# Substitutions in a nanobody against SrrA

The target is the transcriptional regulatory protein SrrA from unclassified Lachnospiraceae. The site spans helices, strands and loops, mixing hydrophobic and charged side chains.

Target sequence: MQPVTSSVLSFPGLEIKLYQRRVLRDGEDVPLTRLEYGTLAYLASSPGRVFTQEQIFEAVWDMDSDSCHSSVVNVIYNLRKKIEADSRNPMYIKTLLGVGYKFDMQSSGG

Starting nanobody (VHH): DVQLQESGGGLVQAGGSLRLSCAASGSVSRFLFMGWWRQAPGKEREFVARIFKGGSTALADSVKGRFTISIDSAENTLALQMNRLKPEDTAVYYCFADRRRLYWGQGTQVTVSS

Backbone model:
Amino acid sequence: MQPVTSSVLSFPGLEIKLYQRRVLRDGEDVPLTRLEYGTLAYLASSPGRVFTQEQIFEAVWDMDSDSCHSSVVNVIYNLRKKIEADSRNPMYIKTLLGVGYKFDMQSSGG
Amino acid sequence: DVQLQESGGGLVQAGGSLRLSCAASGSVSRFLFMGWWRQAPGKEREFVARIFKGGSTALADSVKGRFTISIDSAENTLALQMNRLKPEDTAVYYCFADRRRLYWGQGTQVTVSS
Repeated sequence: MQPVTSSVLSFPGLEIKLYQRRVLRDGEDVPLTRLEYGTLAYLASSPGRVFTQEQIFEAVWDMDSDSCHSSVVNVIYNLRKKIEADSRNPMYIKTLLGVGYKFDMQSSGG
Repeated sequence: DVQLQESGGGLVQAGGSLRLSCAASGSVSRFLFMGWWRQAPGKEREFVARIFKGGSTALADSVKGRFTISIDSAENTLALQMNRLKPEDTAVYYCFADRRRLYWGQGTQVTVSS
């Protein structure tokens, strides 16, 4: 029996394959950097939950290997460019001004 | 490099309980997520449970209400509490963890007799 909650986070138009560290947008691979993938997977693990920049940084950045790295703001910007149809009007990754970011899309399996 | 070692498997009668543990080299707090999957003889691998940094969890429908996944910070381990075990839970259980890439343990056998 295959469980509904598999190794894939599925949303309308977006799949995050956790065991392959791959992201598909409308069925096509979207190459992401390590920080972009980690940020997306972290946010998408708790849809609707708001995470601060500090929370994202602590969850995704590895200070030993990411000491010369883009900011959370820059990573979010580049990530939106790759997965949003219009990065200025995002449907997946929303900014809550002065608070942080959330993944604002309901799971396809729900 | 990350090394994962499962423990706590064994033989148990149906209706019983087992607690699996997964020890990791280094801190378990550094993984993006950890989890368990299992493989029974002649079957494909099956997702069991995962836990993300920050506490978000998911369990397979076949184990919801019976299994609980957690991080034990004091022991620096991932745990899987398995209650009300059934013969169909018989499998080799594997720990997995994601930090920059996926890592797998060697597995621990769980056998549930009827």

Every structure and outcome here is computed, not measured. Numbering is sequential along each chain and follows no antibody scheme.

Initially, the nanobody's CDR1 rests on target L18 and Y42, and CDR2 meets target L18, A41, S45, R49, E58 and A59. CDR3 reaches target Y19, R21, R34, D62 and S65. Each mutant is compared with the parent sequence, meaning the best nanobody so far.

## R100→W

Against the target, this mutant is predicted to perform on par with the parent sequence, which stays. In CDR3, tryptophan removes a positive charge beside target R34 and packs against target D62, but loses a hydrogen bond to target S65. These effects may cancel.

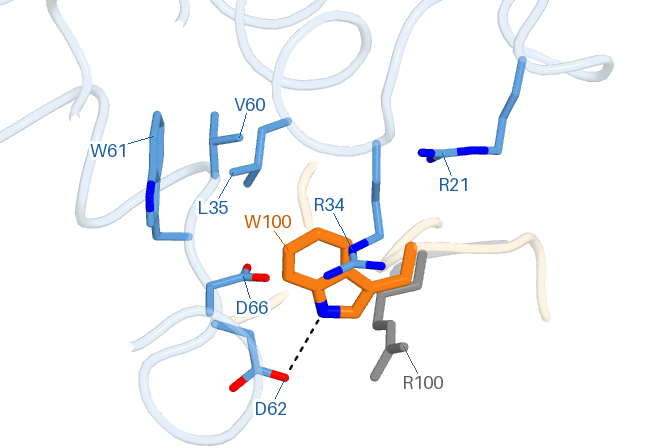
R100→W, with the old side chain gray, the new one orange, and target residues including R21, R34 and D62 blue. Dashes in these pictures mark polar contacts in a single prediction; some don't hold up in repeat predictions, and the text doesn't count them.

## L59→N, R99→K and R100→I

With these substitutions, the complex is predicted to be more stable, and the mutant becomes the parent sequence. In CDR2, N59 gains a backbone hydrogen bond to target S6. K99 trades a salt bridge with target D62 for packing there and hydrogen bonds to the target backbone at E58, A59 and W61. I100 gives up arginine's hydrogen bonds but lies against target R34 and D62 without charge repulsion. Any of these could contribute.

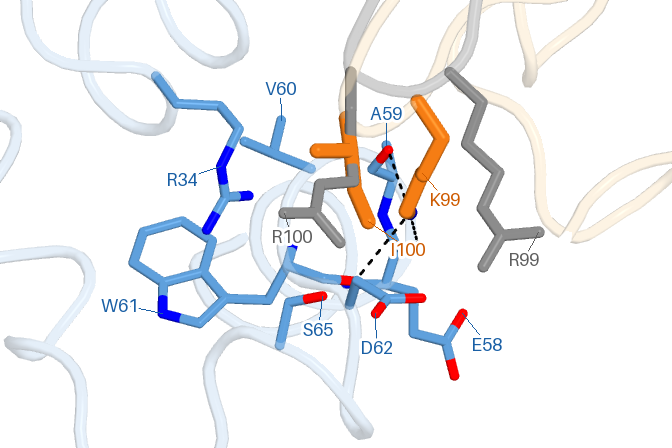
R100→I and R99→K near target R34, E58, A59, W61 and D62.

## N59→L, K99→S and I100→R

This mutant is one to drop, with weaker predicted binding. L59 loses the bond to target S6, and serine appears too short for lysine's contacts, although its backbone bonds to target R21. R100 again puts like charges together at target R34.

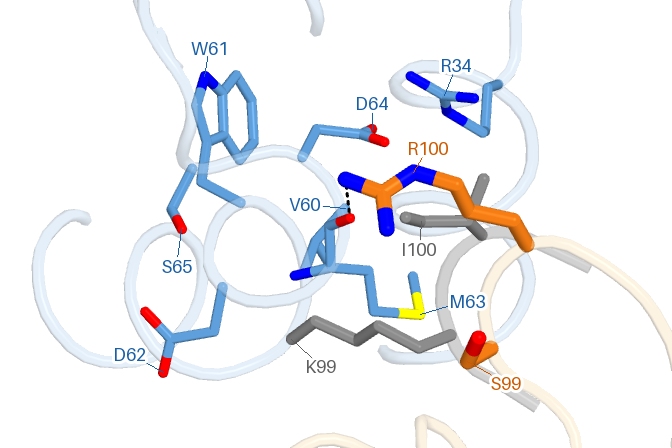
I100→R and K99→S near target R34, W61 and D62.

## F52→L, K53→I and K99→Y

The mutant is predicted to perform far worse than the parent sequence and has no reliable pose. In the parent, CDR2's F52 covers target L18, A41, Y42 and S45, while the two lysines meet target E58 and D62. Losing both the ring and the complementary charges may be responsible.

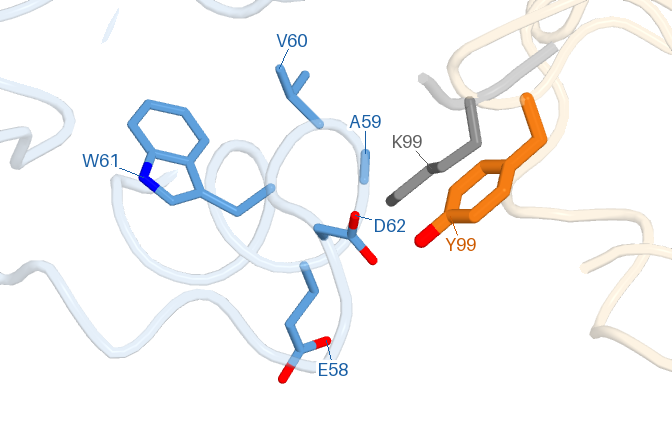
K99→Y beside target E58 through D62.

## R50→K, F52→I and S56→N

With these CDR2 substitutions, the complex is expected to be far less stable, and its geometry is uncertain. The parent's R50 only grazes the target, but F52 packs broadly and S56 hydrogen-bonds to the backbone of target S45. Branched isoleucine and longer asparagine may fit poorly there.

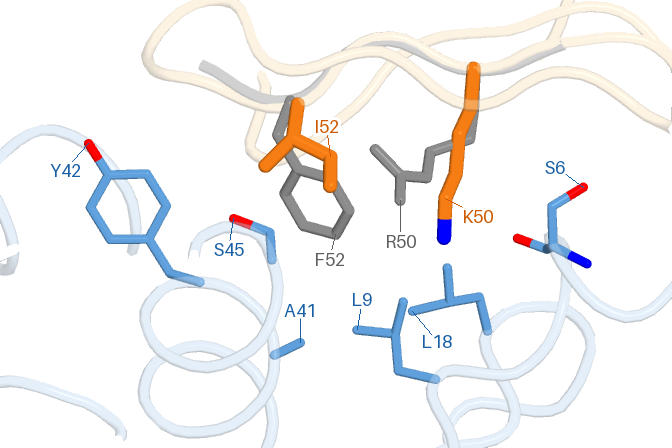
F52→I and R50→K, laid onto the parent's pose, near target L9, L18, A41 and S45.

## N59→T, D98→W and L102→M

This mutant is discarded, as predicted binding is far worse. No dependable pose emerges. Tryptophan cannot reproduce D98's salt bridge with target R21, a plausible cost, though the residues meeting target S6 and Y19 change too.

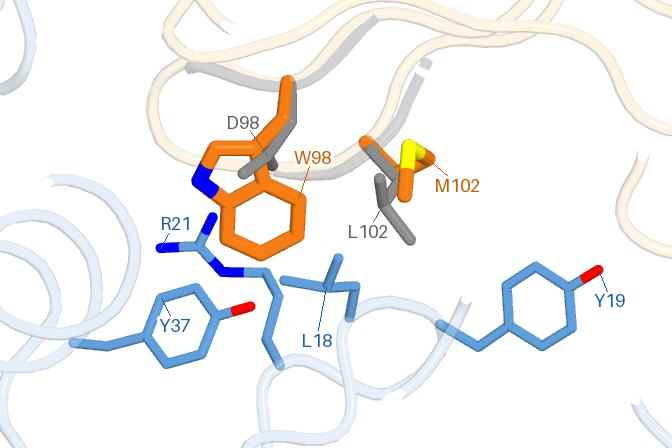
D98→W and L102→M, laid onto the parent's pose, near target Y19 and R21.

## G54→H

Predicted performance matches the parent sequence, so glycine stays. Histidine keeps this CDR2 position's backbone hydrogen bond to target R49, adds a bond to target S45, and packs against target Y42, S45, S46, R49 and F51. Extra contacts need not improve a design.

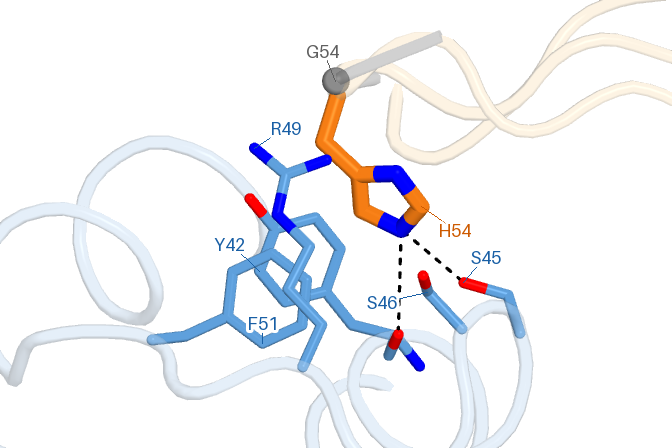
G54→H among target Y42, S45, S46, R49 and F51.

## L32→G, F33→Y and K99→L

With these substitutions, the modelled complex is far less stable, and the nanobody cannot be placed reliably. In CDR1, glycine removes the side chain resting on target Y42, and tyrosine adds a hydroxyl to the ring that meets target L18. L99 lacks lysine's hydrogen-bonding amine. Their effects cannot be separated.

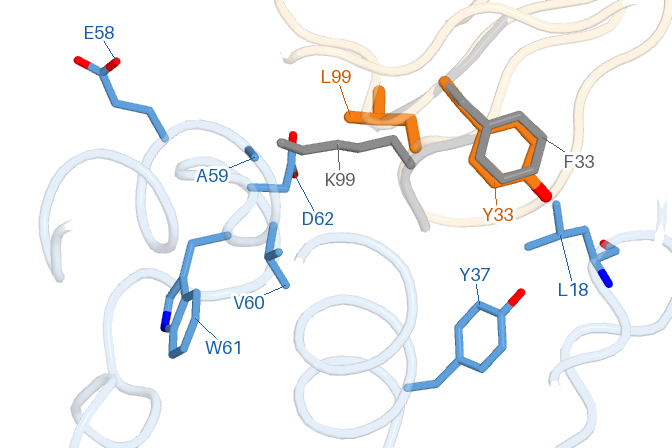
K99→L and F33→Y, laid onto the parent's pose, near target L18, E58 and D62.

## L32→I, K53→F and S56→L

This mutant is set aside, with far weaker predicted binding and no trustworthy pose. I32 reshapes the side chain facing target Y42. The other substitutions put hydrophobic groups where polar ones meet target E58 and S45, which may be a poor match.

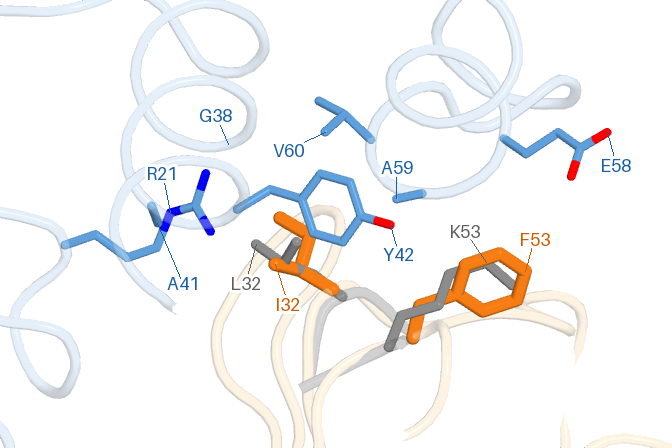
L32→I and K53→F near target Y42, E58 and A59.

## R50→G

The mutant is predicted to perform worse than the parent sequence. R50 only brushes target S6, L9 and L18, yet without it F52 loses target Y42 and G54 loses its bond to target R49, despite new contacts elsewhere. Arginine may support CDR2's shape, or glycine may loosen it.

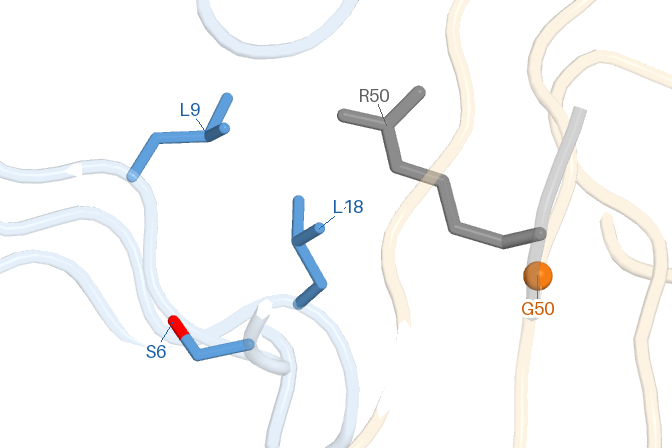
R50→G near target S6, L9 and L18.

## F96→P, R101→G and L102→I

With these CDR3 substitutions, the complex is predicted to be more stable, and all are carried forward. The pose shifts. P96 packs against target Y19, whereas this parent's F96 has no steady contact. I102 reaches target R21 as well as Y19, and position 101 remains peripheral. A better fit around these target residues may explain the gain.

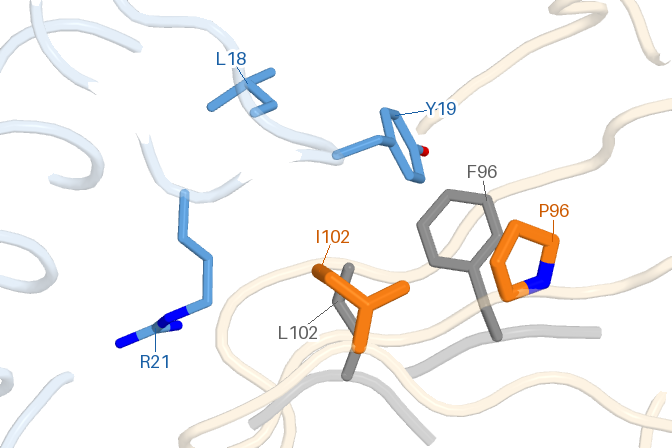
L102→I and F96→P beside target L18, Y19 and R21.

## L32→M, F52→Y and S56→P

This mutant is dropped, with far worse predicted binding and an unresolved pose. Proline cannot donate serine's hydrogen bond to target S45. Tyrosine's hydroxyl may crowd the patch around target L18 and A41, and methionine may fit target Y42 differently.

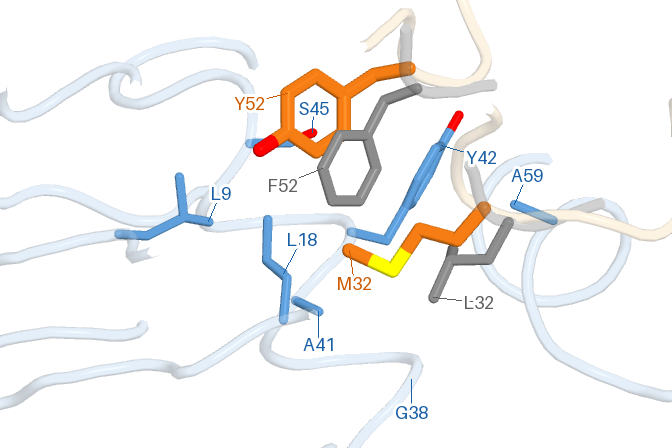
L32→M and F52→Y, laid onto the parent's pose, near target L18, A41 and Y42.

## N59→Y

The mutant is predicted to perform about as well as the parent sequence, which is retained. N59 now only skims target T5, and tyrosine likewise skims target S6, suggesting that the position matters little in this pose.

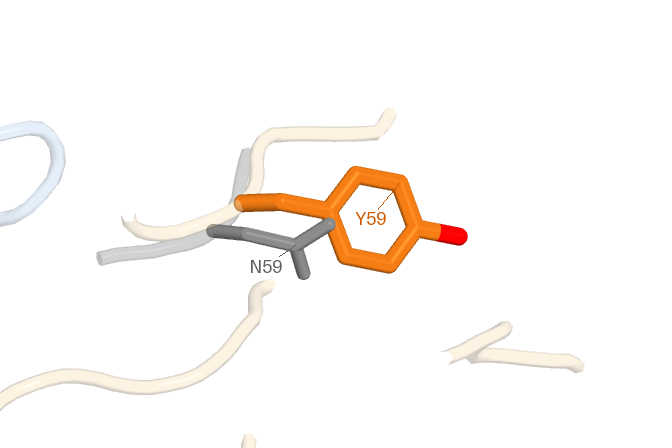
N59→Y, with no target residue close enough to be drawn.

## F33→L

With leucine here, the complex is expected to be more stable, giving a new parent sequence. Both side chains contact target L18 and Y19. Elsewhere, L32 gains target G38, and K53 and K99 regain packing on target E58 and D62 respectively, while binder R30 loses a salt bridge to that aspartate. The smaller residue may let neighbouring loops settle.

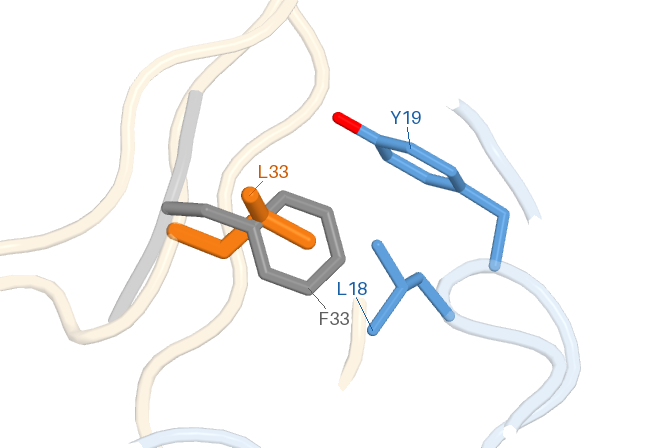
F33→L against target L18 and Y19.

## L32→P, S56→V and I102→Q

This mutant is rejected, as computed binding is far weaker. It has no convincing pose. Proline may distort CDR1 beside target G38 and Y42, valine lacks the hydroxyl for bonding to target S45, and glutamine brings polarity to the position facing target Y19.

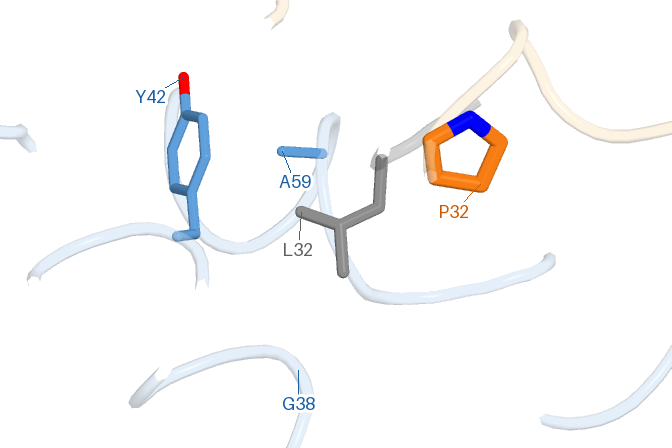
L32→P, laid onto the parent's pose, near target G38, Y42 and A59.

## P96→F, K99→N and I100→R

Predicted performance falls far below the parent sequence. F96 still touches target Y19, but L33 no longer does, and N99 loses target D62. R100 gains a salt bridge to target D62 and a hydrogen bond to target S65, apparently too little to offset those losses and the like charge beside target R34.

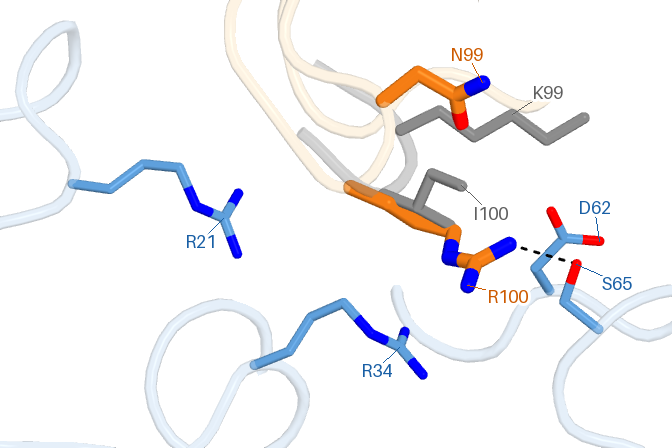
I100→R and K99→N near target R34, D62 and S65.

## K53→R

With arginine here, the complex is predicted to be less stable, so lysine stays. Arginine exchanges packing against target E58 for a hydrogen bond to its backbone, and K99 loses target D62. Since the charge is unchanged, side-chain shape probably matters.

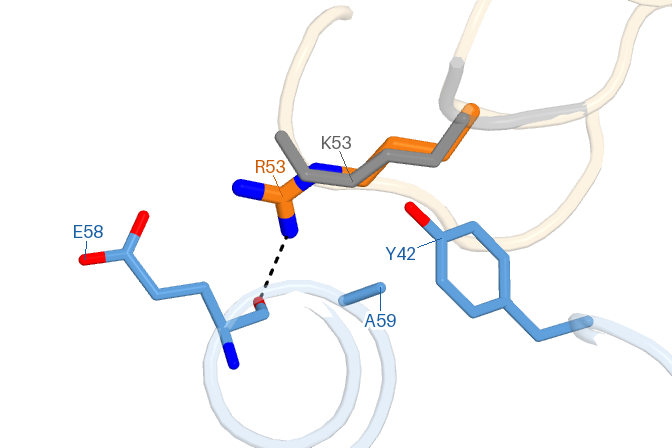
K53→R near target Y42, E58 and A59.

## What this target wants from a binder

The best design carries F33→L, L59→N, F96→P, R99→K, R100→I, R101→G and L102→I. It is predicted to be far better than the starting nanobody, with a confidently modelled interface.

Final sequence: DVQLQESGGGLVQAGGSLRLSCAASGSVSRFLLMGWWRQAPGKEREFVARIFKGGSTANADSVKGRFTISIDSAENTLALQMNRLKPEDTAVYYCPADKIGIYWGQGTQVTVSS

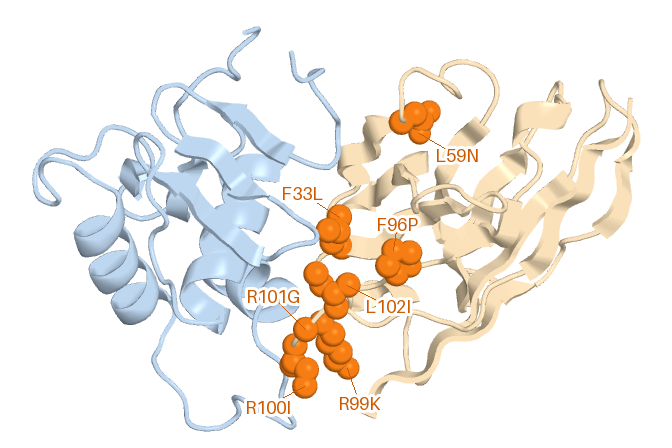
The final complex, with the target pale blue, the nanobody pale orange, and side chains that differ from the start as orange spheres.

The predictions favor a hydrophobic centre: L32 against target G38 and Y42, L33 against target L18 and Y19, and F52 across target L9, L18, A41 and S45. Framework W37 and F47 join P96 and I102 around target Y19. Only leucine at 33 is isolated as an improvement, since the other gains come in groups.

Around that centre, the favored designs keep S56 bonded to target S45, the backbone at 54 bonded to target R49, and acidic D98 paired with target R21. They place lysines at 53 and 99 near target E58 and D62, and uncharged I100 beside target R34.

The predictions disfavor glycine at binder position 50 and arginine at 53. Mutants that restore R100 also fare worse, and all that replace L32, F52, S56 or D98 fare far worse, though always alongside other substitutions. Added bulk at binder positions 54 or 59 brings no predicted benefit.